# Reading a predicted nanobody interface on a PepSY-like domain

## The surface the binder covers

The face of the target covered here is built mostly from neighbouring strands, with a short loop stretch at one edge. It mixes hydrophobic side chains, several tyrosines and a scatter of charges. The target is a beta-lactamase-inhibitor-like, PepSY-like domain-containing protein from Chitinophagaceae, and the sequence shown may be one domain of it. The binder is a nanobody, a single antibody domain that meets its target mainly through three loops, CDR1, CDR2 and CDR3. Structures and outcomes alike are computed: every verdict on binding is read from predicted models, and nothing has been measured.

Target sequence: MKKVIAILTAAVIATSTYAFSPSGTFSPFDPNEKVLKAFNETFSTATEVRWEEFPKYFAVSFVSGGIRSKVNYDKEGNMISSLRYYNPQLLPLYILNKVSQENPKKKLFGVTEVTVGGNIAYYIKLEDNNCWYTVKVDGDGNTQTVEKYKKV

Starting nanobody sequence: QVQLVESVGGLVQPGDSLRLSCAASGPDFAKYVIAWFRQVPGKEREFVSHINVFDITDYADSVEGRFTISRDSAKRTVYLQMNTLAPEDTAAYYCAATLNHPIGEYVPEDFASWGQGTLVTVSS

Structure prediction before any mutation:
Amino acid sequence: MKKVIAILTAAVIATSTYAFSPSGTFSPFDPNEKVLKAFNETFSTATEVRWEEFPKYFAVSFVSGGIRSKVNYDKEGNMISSLRYYNPQLLPLYILNKVSQENPKKKLFGVTEVTVGGNIAYYIKLEDNNCWYTVKVDGDGNTQTVEKYKKV
Amino acid sequence: QVQLVESVGGLVQPGDSLRLSCAASGPDFAKYVIAWFRQVPGKEREFVSHINVFDITDYADSVEGRFTISRDSAKRTVYLQMNTLAPEDTAAYYCAATLNHPIGEYVPEDFASWGQGTLVTVSS
């Protein structure tokens, strides 16, 4: 059974970074050369690439290895933060096991991985018949339920 | 997207304290970077404080040591404790949220969602 939009990473197919005039112009903008080089060197097979410019950084959304990702680069090409969206099967196995054992009778169905500098956290979506939940796992492996919504 | 509502501000005397809250509704509260900005009429919004998803905080130089930001994820709320208020702190205070995670000083353009603002007046 396909879930999902977290799976959704594949659904945003726009090869928009390459839908440009014969002169190679990107629309609406390109990042600077340092950022573009850093991105292409790390994510050479990325698809569905879309850039946004902010006053002090560039953000890029893309798909690589079937994983929808977003990365922020400073203007010098250093990666400063990232988001990845993937299926729970790709979690570190210790985390997957711990969250599953702590949440019996709930189904894990999506992960958002966040990094900022040297810090990492995982936001894991769970559900049962009545509710959706989010469990946060920090870099030390501590777990906390941080959201709960009733299903309609 | 996340919707943000600030608590009622107030009129206070110099030296007083006031706590603002920013209540969030909508999904994914725990993933947002939340910041407070303030604006004096006729000037640009200026950064006050932020808290990221790791509860790492930062403050503008003008408020550091006097203001404290904190997050209560169970209540879906971010607080700004403002101590030792001075007339210079008189402004409309806004909470703002983003799923982007920049490092460094934040500017209003980094934020996609904004509260309505709440007025804090410190009498002179």

Residues are numbered sequentially along each chain, not by an antibody scheme.

In the starting model, three regions of the target stand out. A hydrophobic patch around Val114, Val116, Ile120 and Ala121 takes the binder's Phe54, from CDR2, and part of CDR3. A second area, around Tyr57, Lys70 and Ile80, lies under CDR3. The third, with Tyr123, Lys125, Val146, Glu147 and Tyr149, faces CDR1. There the binder's Asp28 pairs with the target's Lys125, while the binder's Lys31 sits close to that same lysine, like charge near like.

Each variant below is compared with the working design, the best predicted binder so far. A substitution is carried forward only when its variant takes over that role.

## The second loop, CDR2

What happens when a polar residue at the edge of CDR2 becomes hydrophobic? The substitution is N52L. In the starting design, the binder's Asn52 makes only marginal contact with the target's Val116.

The variant is a poorer predicted binder, so Asn52 stays. The model no longer settles on a dependable docking position, which leaves no new contacts to interpret. Asn52 touches so little of the target that its contacts do not explain the loss.

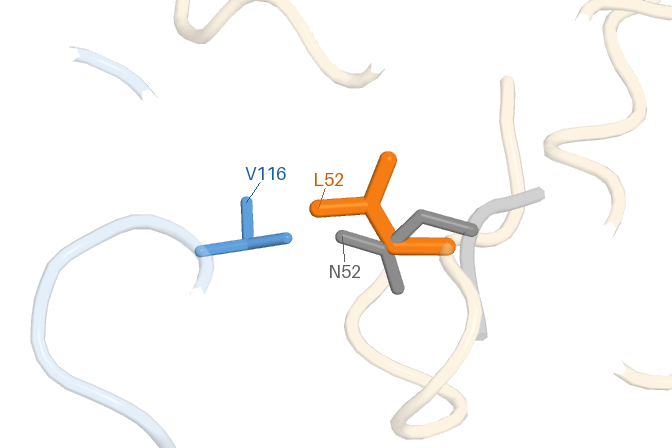
Close-up of N52L beside the target's Val116, with the old side chain in gray, the new one in orange and the target in blue. These views use one predicted model apiece and draw its polar contacts as dashes; only those that persist from model to model count as bonds in the text.

Can an aromatic side chain in the same loop take on a hydroxyl group? The binder's Phe54 packs against the target's Val116, Asn119, Ile120 and Ala121. F54Y keeps the ring and adds one polar group.

The substitution is expected to hurt, and the working design is unchanged. Again the model gives no reliable placement, so the fate of those four contacts is unknown. A plausible reason is that the added hydroxyl is poorly suited to a largely hydrophobic patch, where phenylalanine brings no polar group.

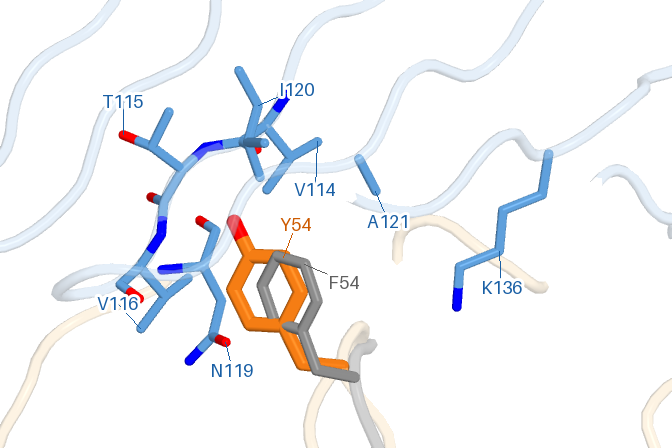
Close-up of F54Y laid onto the earlier design's pose, with the target's Val116, Asn119, Ile120 and Ala121 among the residues drawn.

## The first and third loops, CDR1 and CDR3

How much room is there beside the middle of CDR1? The binder's Ala30 rests on the target's Val146, and its backbone hydrogen-bonds with Tyr123. A30R puts a long, positively charged side chain in place of a methyl group.

The predicted effect is negative, and Ala30 is kept. No trustworthy pose emerges, so any new arginine contacts cannot be read. Size is the likeliest problem: a small residue sat close to the target here, and arginine is much larger.

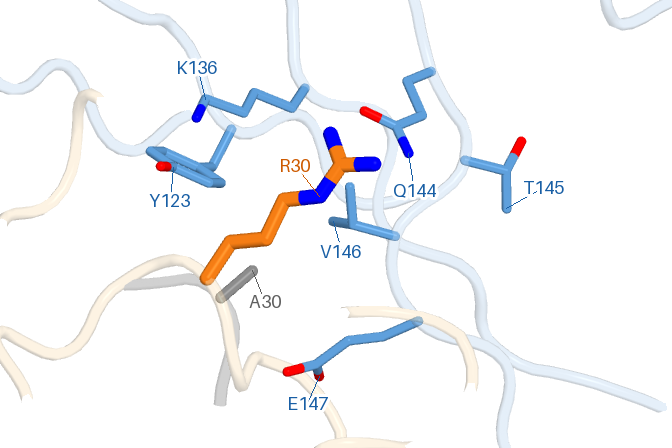
Close-up of A30R laid onto the earlier design's pose, with the target's Tyr123, Val146 and Glu147 among the residues drawn.

Does the tip of CDR3 need its proline? The binder's Pro102 packs on the target's Tyr57. P102I replaces the closed ring with an open, branched hydrocarbon side chain.

This brings a large predicted gain, and the variant becomes the working design. Ile102 still packs on Tyr57 and now reaches Ile80 as well. Other contacts disappear, however: His101 no longer packs on Leu83 or Val114, and the salt bridge between the binder's Glu105 and the target's Lys56 is gone. An open aliphatic side chain, free of proline's backbone restriction, may fit this area better, but the contacts alone do not account for so large a change.

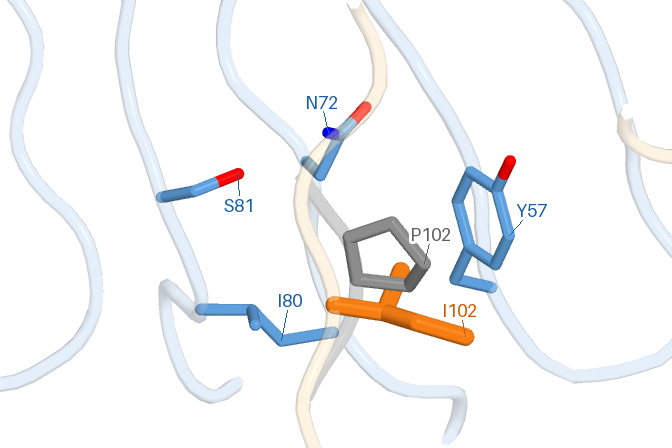
Close-up of P102I, with the target's Tyr57, Asn72, Ile80 and Ser81 drawn.

Is the histidine next door chosen for its side chain or its backbone? In the new working design, the binder's His101 packs on the target's Val116, and its backbone hydrogen-bonds with Asn72 and Ser81. H101Q swaps the ring for a flexible amide.

The modelled interaction is neither stronger nor weaker, and His101 remains. Gln101 repeats the same contacts. That is reasonable if the backbone does much of the work here, since a change of side chain can leave backbone bonds in place.

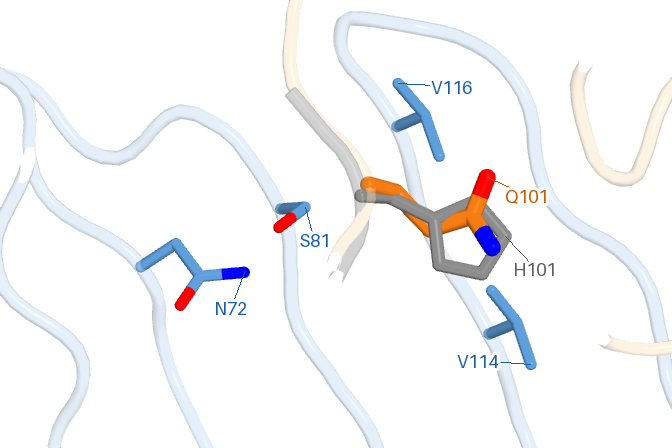
Close-up of H101Q, with the target's Asn72, Ser81, Val114 and Val116 drawn.

What if CDR1 gains bulk while CDR3 loses a charge? This variant combines A30L with D110S. The binder's Ala30 packs on the target's Tyr123 and Val146, with a backbone hydrogen bond to Tyr123; the binder's Asp110, near the end of CDR3, packs on Tyr57.

Together the two substitutions give a predicted loss, and neither is carried forward. Leu30 keeps the backbone bond and the Val146 contact but no longer packs on Tyr123. Ser110 hydrogen-bonds with Tyr57. Elsewhere, His101 gains packing on Val114, while Asn100 leaves Tyr57 and Glu109 leaves Pro55. Leucine's extra bulk may be unwelcome at position 30, but the pair cannot show which substitution is responsible.

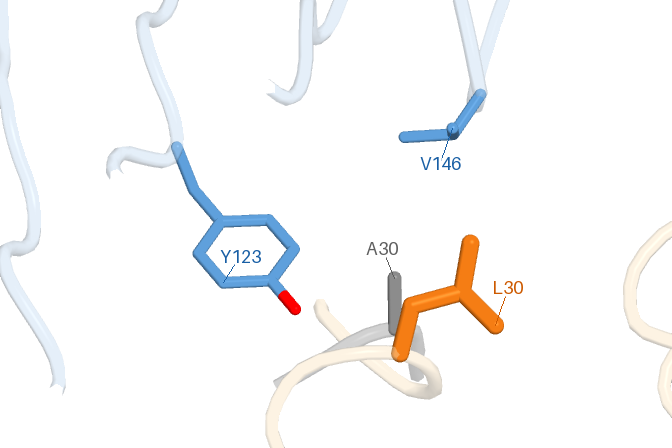
Close-up of A30L, with the target's Tyr123 and Val146 drawn.

How much of the side chain at position 102 matters? I102V trims one carbon from the residue that, in the working design, packs on the target's Tyr57 and Ile80.

The outcome is level, so isoleucine stays. Val102 keeps Tyr57 but loses Ile80, while the binder's His101 picks up packing on Val114. Both side chains are branched and hydrophobic, which may be what counts; the extra contact with Ile80 does not appear to be essential.

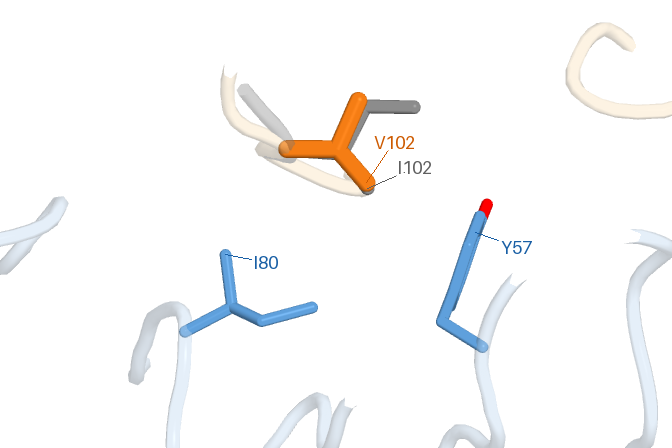
Close-up of I102V, with the target's Tyr57 and Ile80 drawn.

## Along the first loop, with a stop in the third

Can CDR1 make more of the target's Glu147? F29W and A30S arrive together. The binder's Phe29 only grazes Glu147, while Ala30 packs on the target's Tyr123 and Val146 and makes a backbone hydrogen bond to Tyr123.

The pair is a better predicted binder, and both substitutions enter the working design. Trp29 packs on Glu147 and hydrogen-bonds with it through the backbone. Ser30 packs on Val146 and Glu147, with backbone hydrogen bonds to Tyr123 and Glu147 and a further hydrogen bond to Glu147 from its side chain. One bond is lost, between the binder's Lys31 and the target's Thr112. Serine is small and polar, so it could engage a charged neighbour without adding much bulk; even so, the gain belongs to the pair and cannot be divided.

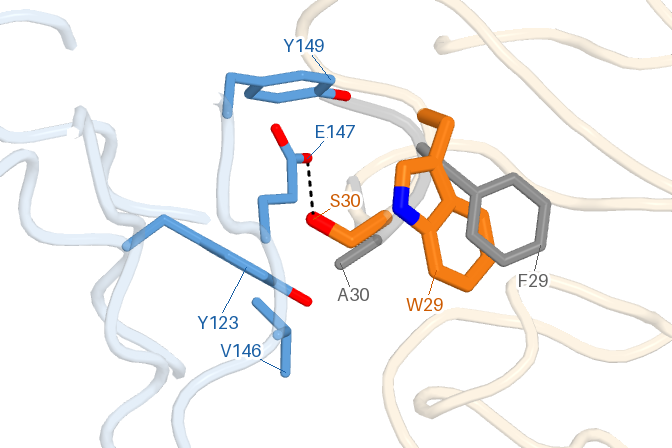
Close-up of F29W and A30S, with the target's Tyr123, Val146, Glu147 and Tyr149 drawn.

Does the length of an acidic side chain matter at position 28? The binder's Asp28 forms a salt bridge with the target's Lys125, though it also lies near Glu147, another negative charge. D28E keeps the charge and adds one carbon.

No predicted difference results, and aspartate is retained. Glu28 preserves the salt bridge, and the close approach to Glu147 no longer appears. His101 loses its backbone bond to Asn72. The shared negative charge probably explains why the two residues perform alike.

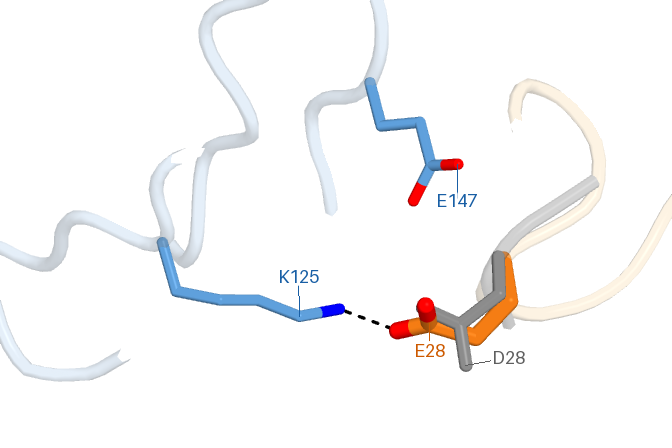
Close-up of D28E, with the target's Lys125 and Glu147 drawn.

Would an aromatic ring do better than an aliphatic chain further along CDR3? The binder's Ile103 packs on the target's Ile80, and I103Y offers a larger, partly polar surface.

The two designs are predicted to bind about equally, so Ile103 stays. Tyr103 also packs on Ile80. Around it, the binder's Glu105 gains a backbone hydrogen bond to Lys56, and His101 loses the one to Asn72. Both side chains can present hydrophobic surface to Ile80, which may be enough here.

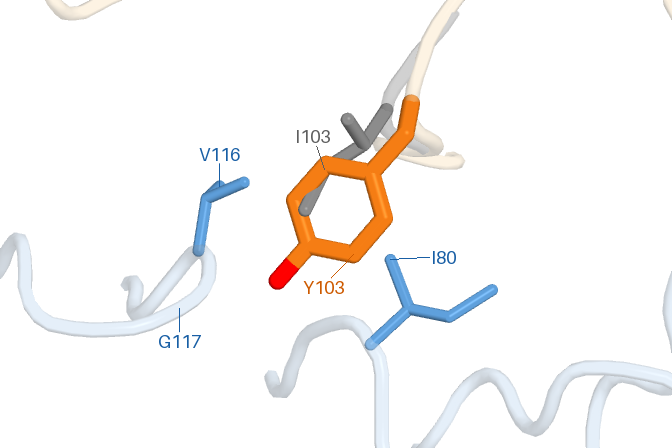
Close-up of I103Y, with the target's Ile80, Val116 and Gly117 drawn.

How important is the backbone bond at the start of CDR1? The binder's Gly26 hydrogen-bonds through its backbone with the target's Tyr149. G26P brings in the most restricted backbone of any standard residue.

The prediction hardly moves, and glycine is kept. Pro26 only brushes Tyr149 and the hydrogen bond is gone, while Lys31 regains a bond to Thr112. The Tyr149 bond may contribute little, or the regained one may offset it; the model cannot separate these possibilities.

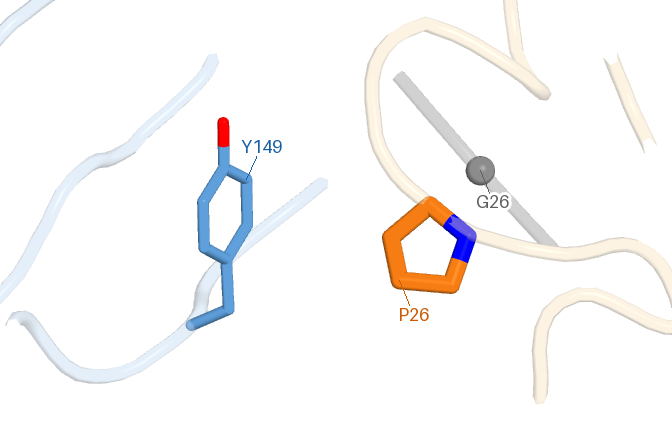
Close-up of G26P beside the target's Tyr149.

Can the next position put an aromatic ring to use? The binder's Pro27 scarcely meets the target's Tyr149. P27Y places a second tyrosine near the first.

There is no clear predicted change, and Pro27 remains. Tyr27 does pack on Tyr149, and Lys31 again bonds with Thr112. Extra aromatic contact at this edge seems to add little to the modelled interaction.

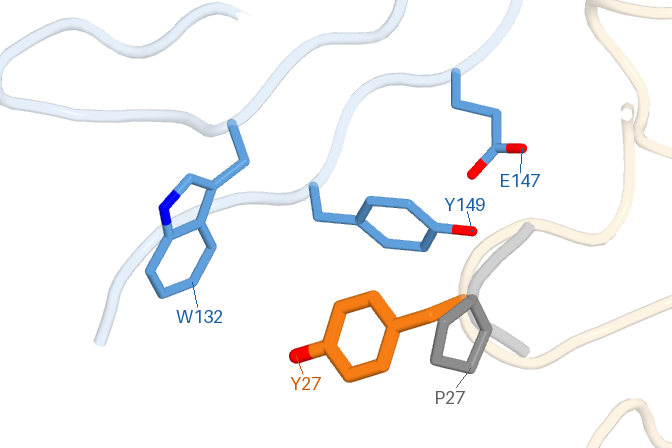
Close-up of P27Y, with the target's Trp132, Glu147 and Tyr149 drawn.

## The third loop's asparagine and the second loop's phenylalanine

Is there use for a positive charge at the start of the CDR3 contact? The binder's Asn100 packs on the target's Tyr57 and hydrogen-bonds with Lys70. N100R substitutes a longer, charged side chain.

The modelled interaction gets weaker, and Asn100 is kept. Arg100 forms a salt bridge with the target's Glu52 and packs on the target's Phe54, but the contacts with Tyr57 and Lys70 vanish. Lys31 gains its bond to Thr112 and His101 gains packing on Val114, yet the overall prediction still falls. Arginine's positive charge is probably a poor match for a spot beside Lys70, where neutral asparagine could bond.

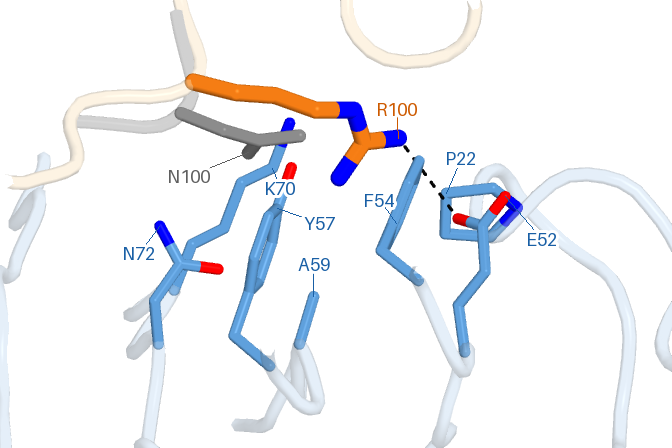
Close-up of N100R, with the target's Glu52, Phe54, Tyr57 and Lys70 among the residues drawn.

Does a changed background alter the answer for F54Y? The working design now carries Trp29, Ser30 and Ile102, and the binder's Phe54 still packs on the target's Val116, Asn119, Ile120 and Ala121.

The predicted loss is large, and phenylalanine stays. As before, the model finds no dependable pose, so the tyrosine's own contacts remain unknown. The earlier inference still fits: a polar hydroxyl is ill matched to this mainly hydrophobic patch.

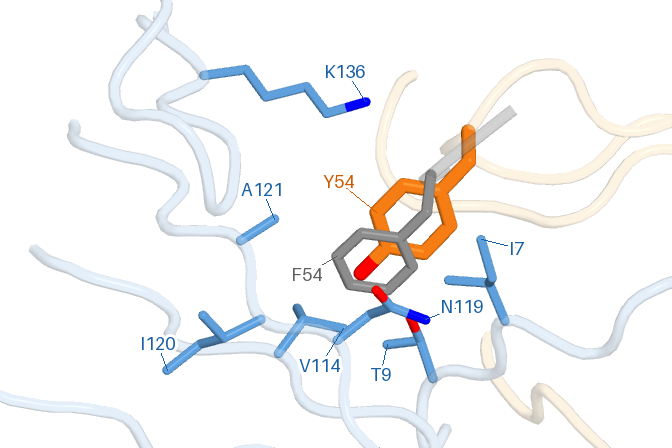
Close-up of F54Y, with the target's Val114, Asn119, Ile120 and Ala121 among the residues drawn.

## Returning to the first loop

What does CDR1 gain or lose if its lysine becomes hydrophobic? The binder's Lys31 packs on the target's Thr112 and Tyr123. K31I removes the charge and shortens the side chain.

The substitution is expected to help, and Ile31 joins the working design. It packs on Tyr123 but not Thr112. His101 gains packing on Val114, while Ser30 gives up its backbone bond to Tyr123. Removing a positive charge from the neighbourhood of the target's Lys125 may ease repulsion, which would suit an uncharged residue here.

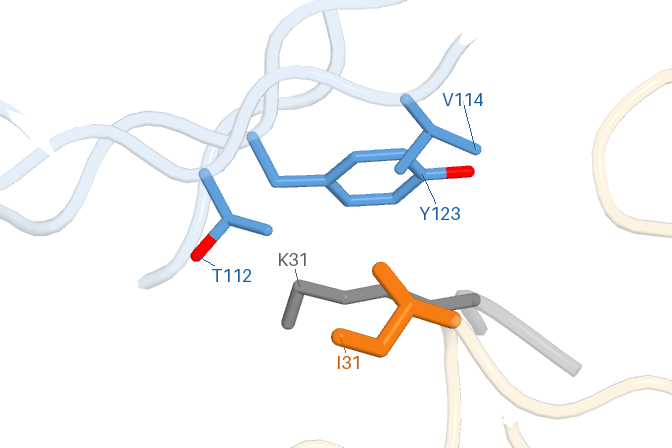
Close-up of K31I, with the target's Thr112, Val114 and Tyr123 drawn.

Do two earlier substitutions behave differently as a pair? D28E and H101Q are combined in the new working design. Asp28 has its salt bridge with the target's Lys125 and its uneasy closeness to Glu147; His101 packs on Val114 and Val116, with a backbone bond to Ser81.

Predicted binding stays essentially where it was, and neither substitution is adopted. Glu28 turns up on the target's Tyr85, packing and hydrogen-bonding there. Gln101 keeps the Ser81 backbone bond and packs on Ser81 and Val116. Around them, Trp29 trades its backbone bond to Glu147 for a side-chain one, Val53 gains Tyr123 and Asn100 gains Asn72, while Gly26 loses its bond to Tyr149 and Ser30 its packing on Val146. These gains and losses may roughly cancel.

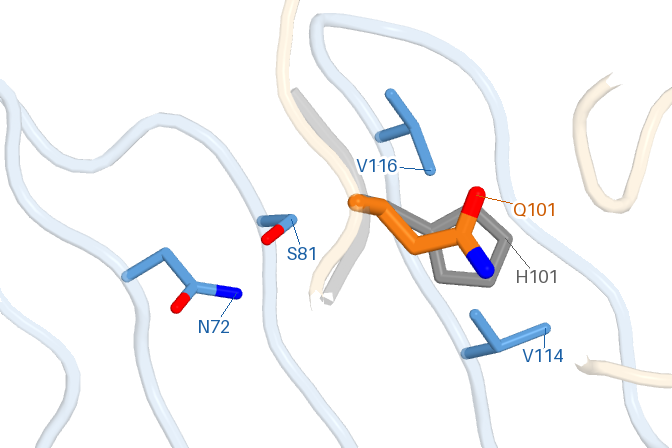
Close-up of H101Q, with the target's Asn72, Ser81, Val114 and Val116 drawn.

And D28E alone, in this same background? Asp28 again starts from its salt bridge with the target's Lys125, close to Glu147.

The predicted outcome is unchanged once more, leaving Asp28 in place. Glu28 now hydrogen-bonds with Thr112, and the Lys125 salt bridge is no longer seen. A longer, more flexible acid may simply find different polar partners at similar overall value.

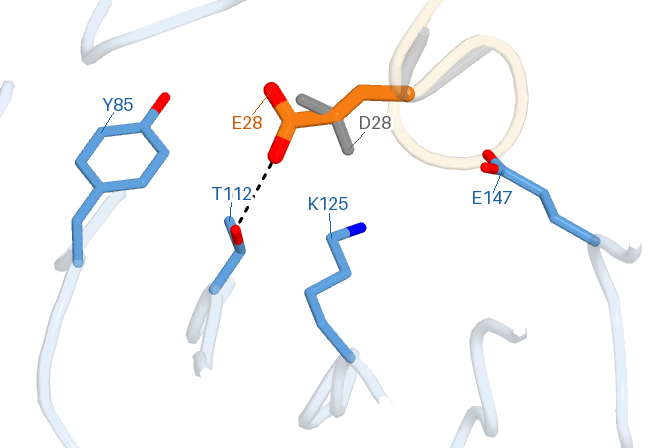
Close-up of D28E, with the target's Tyr85, Thr112, Lys125 and Glu147 drawn.

The best design overall is therefore the one carrying F29W, A30S, K31I and P102I. It is a far better predicted binder than the starting design, and its modelled interface is confident.

Final nanobody sequence: QVQLVESVGGLVQPGDSLRLSCAASGPDWSIYVIAWFRQVPGKEREFVSHINVFDITDYADSVEGRFTISRDSAKRTVYLQMNTLAPEDTAAYYCAATLNHIIGEYVPEDFASWGQGTLVTVSS

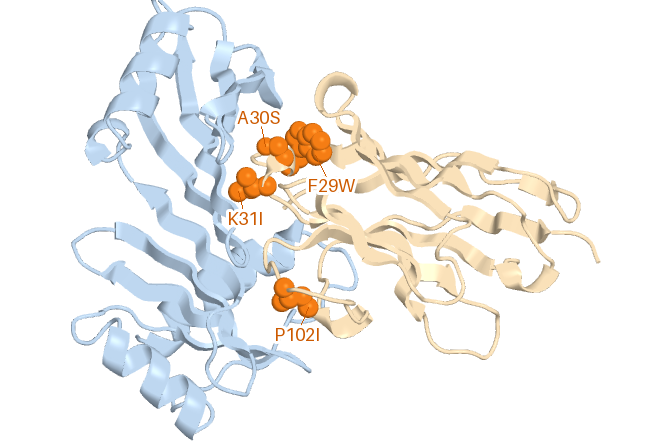
The whole final complex, with the target in pale blue, the binder in pale orange and the side chains that differ from the start as orange spheres.

## What this target wants from a binder

The predictions favor a hydrophobic anchor in CDR2. Phenylalanine at position 54 covers the patch around Val116, Ile120 and Ala121, and tyrosine is expected to hurt there in both backgrounds tried. Asn52 is also best left alone, at least in preference to leucine, though the reason is unclear.

In CDR3, position 102 favors an open aliphatic side chain against Tyr57: isoleucine is much better than proline in the predictions, and valine matches isoleucine. Position 100 favors neutral, polar asparagine near Tyr57 and Lys70, and arginine is best avoided. Positions 101 and 103 are more forgiving, with histidine or glutamine at the first and isoleucine or tyrosine at the second predicted to do about equally well.

In CDR1, position 30 appears to want a small residue. Arginine is predicted to hurt, and leucine comes with a loss, though alongside D110S. Serine comes with a gain, but together with Trp29, so neither deserves sole credit. Position 31 favors uncharged isoleucine over lysine near Tyr123 and Lys125. At position 28 either acid serves; no uncharged residue has been tried, so the need for a negative charge remains an inference. Positions 26 and 27 tolerate the changes tested and seem less promising places to look for improvement.

The broad pattern is to match hydrophobic surface with hydrophobic side chains, keep position 30 small, and avoid adding positive charge beside the target's lysines. New contacts alone are a weak guide: several variants gain them without any predicted benefit.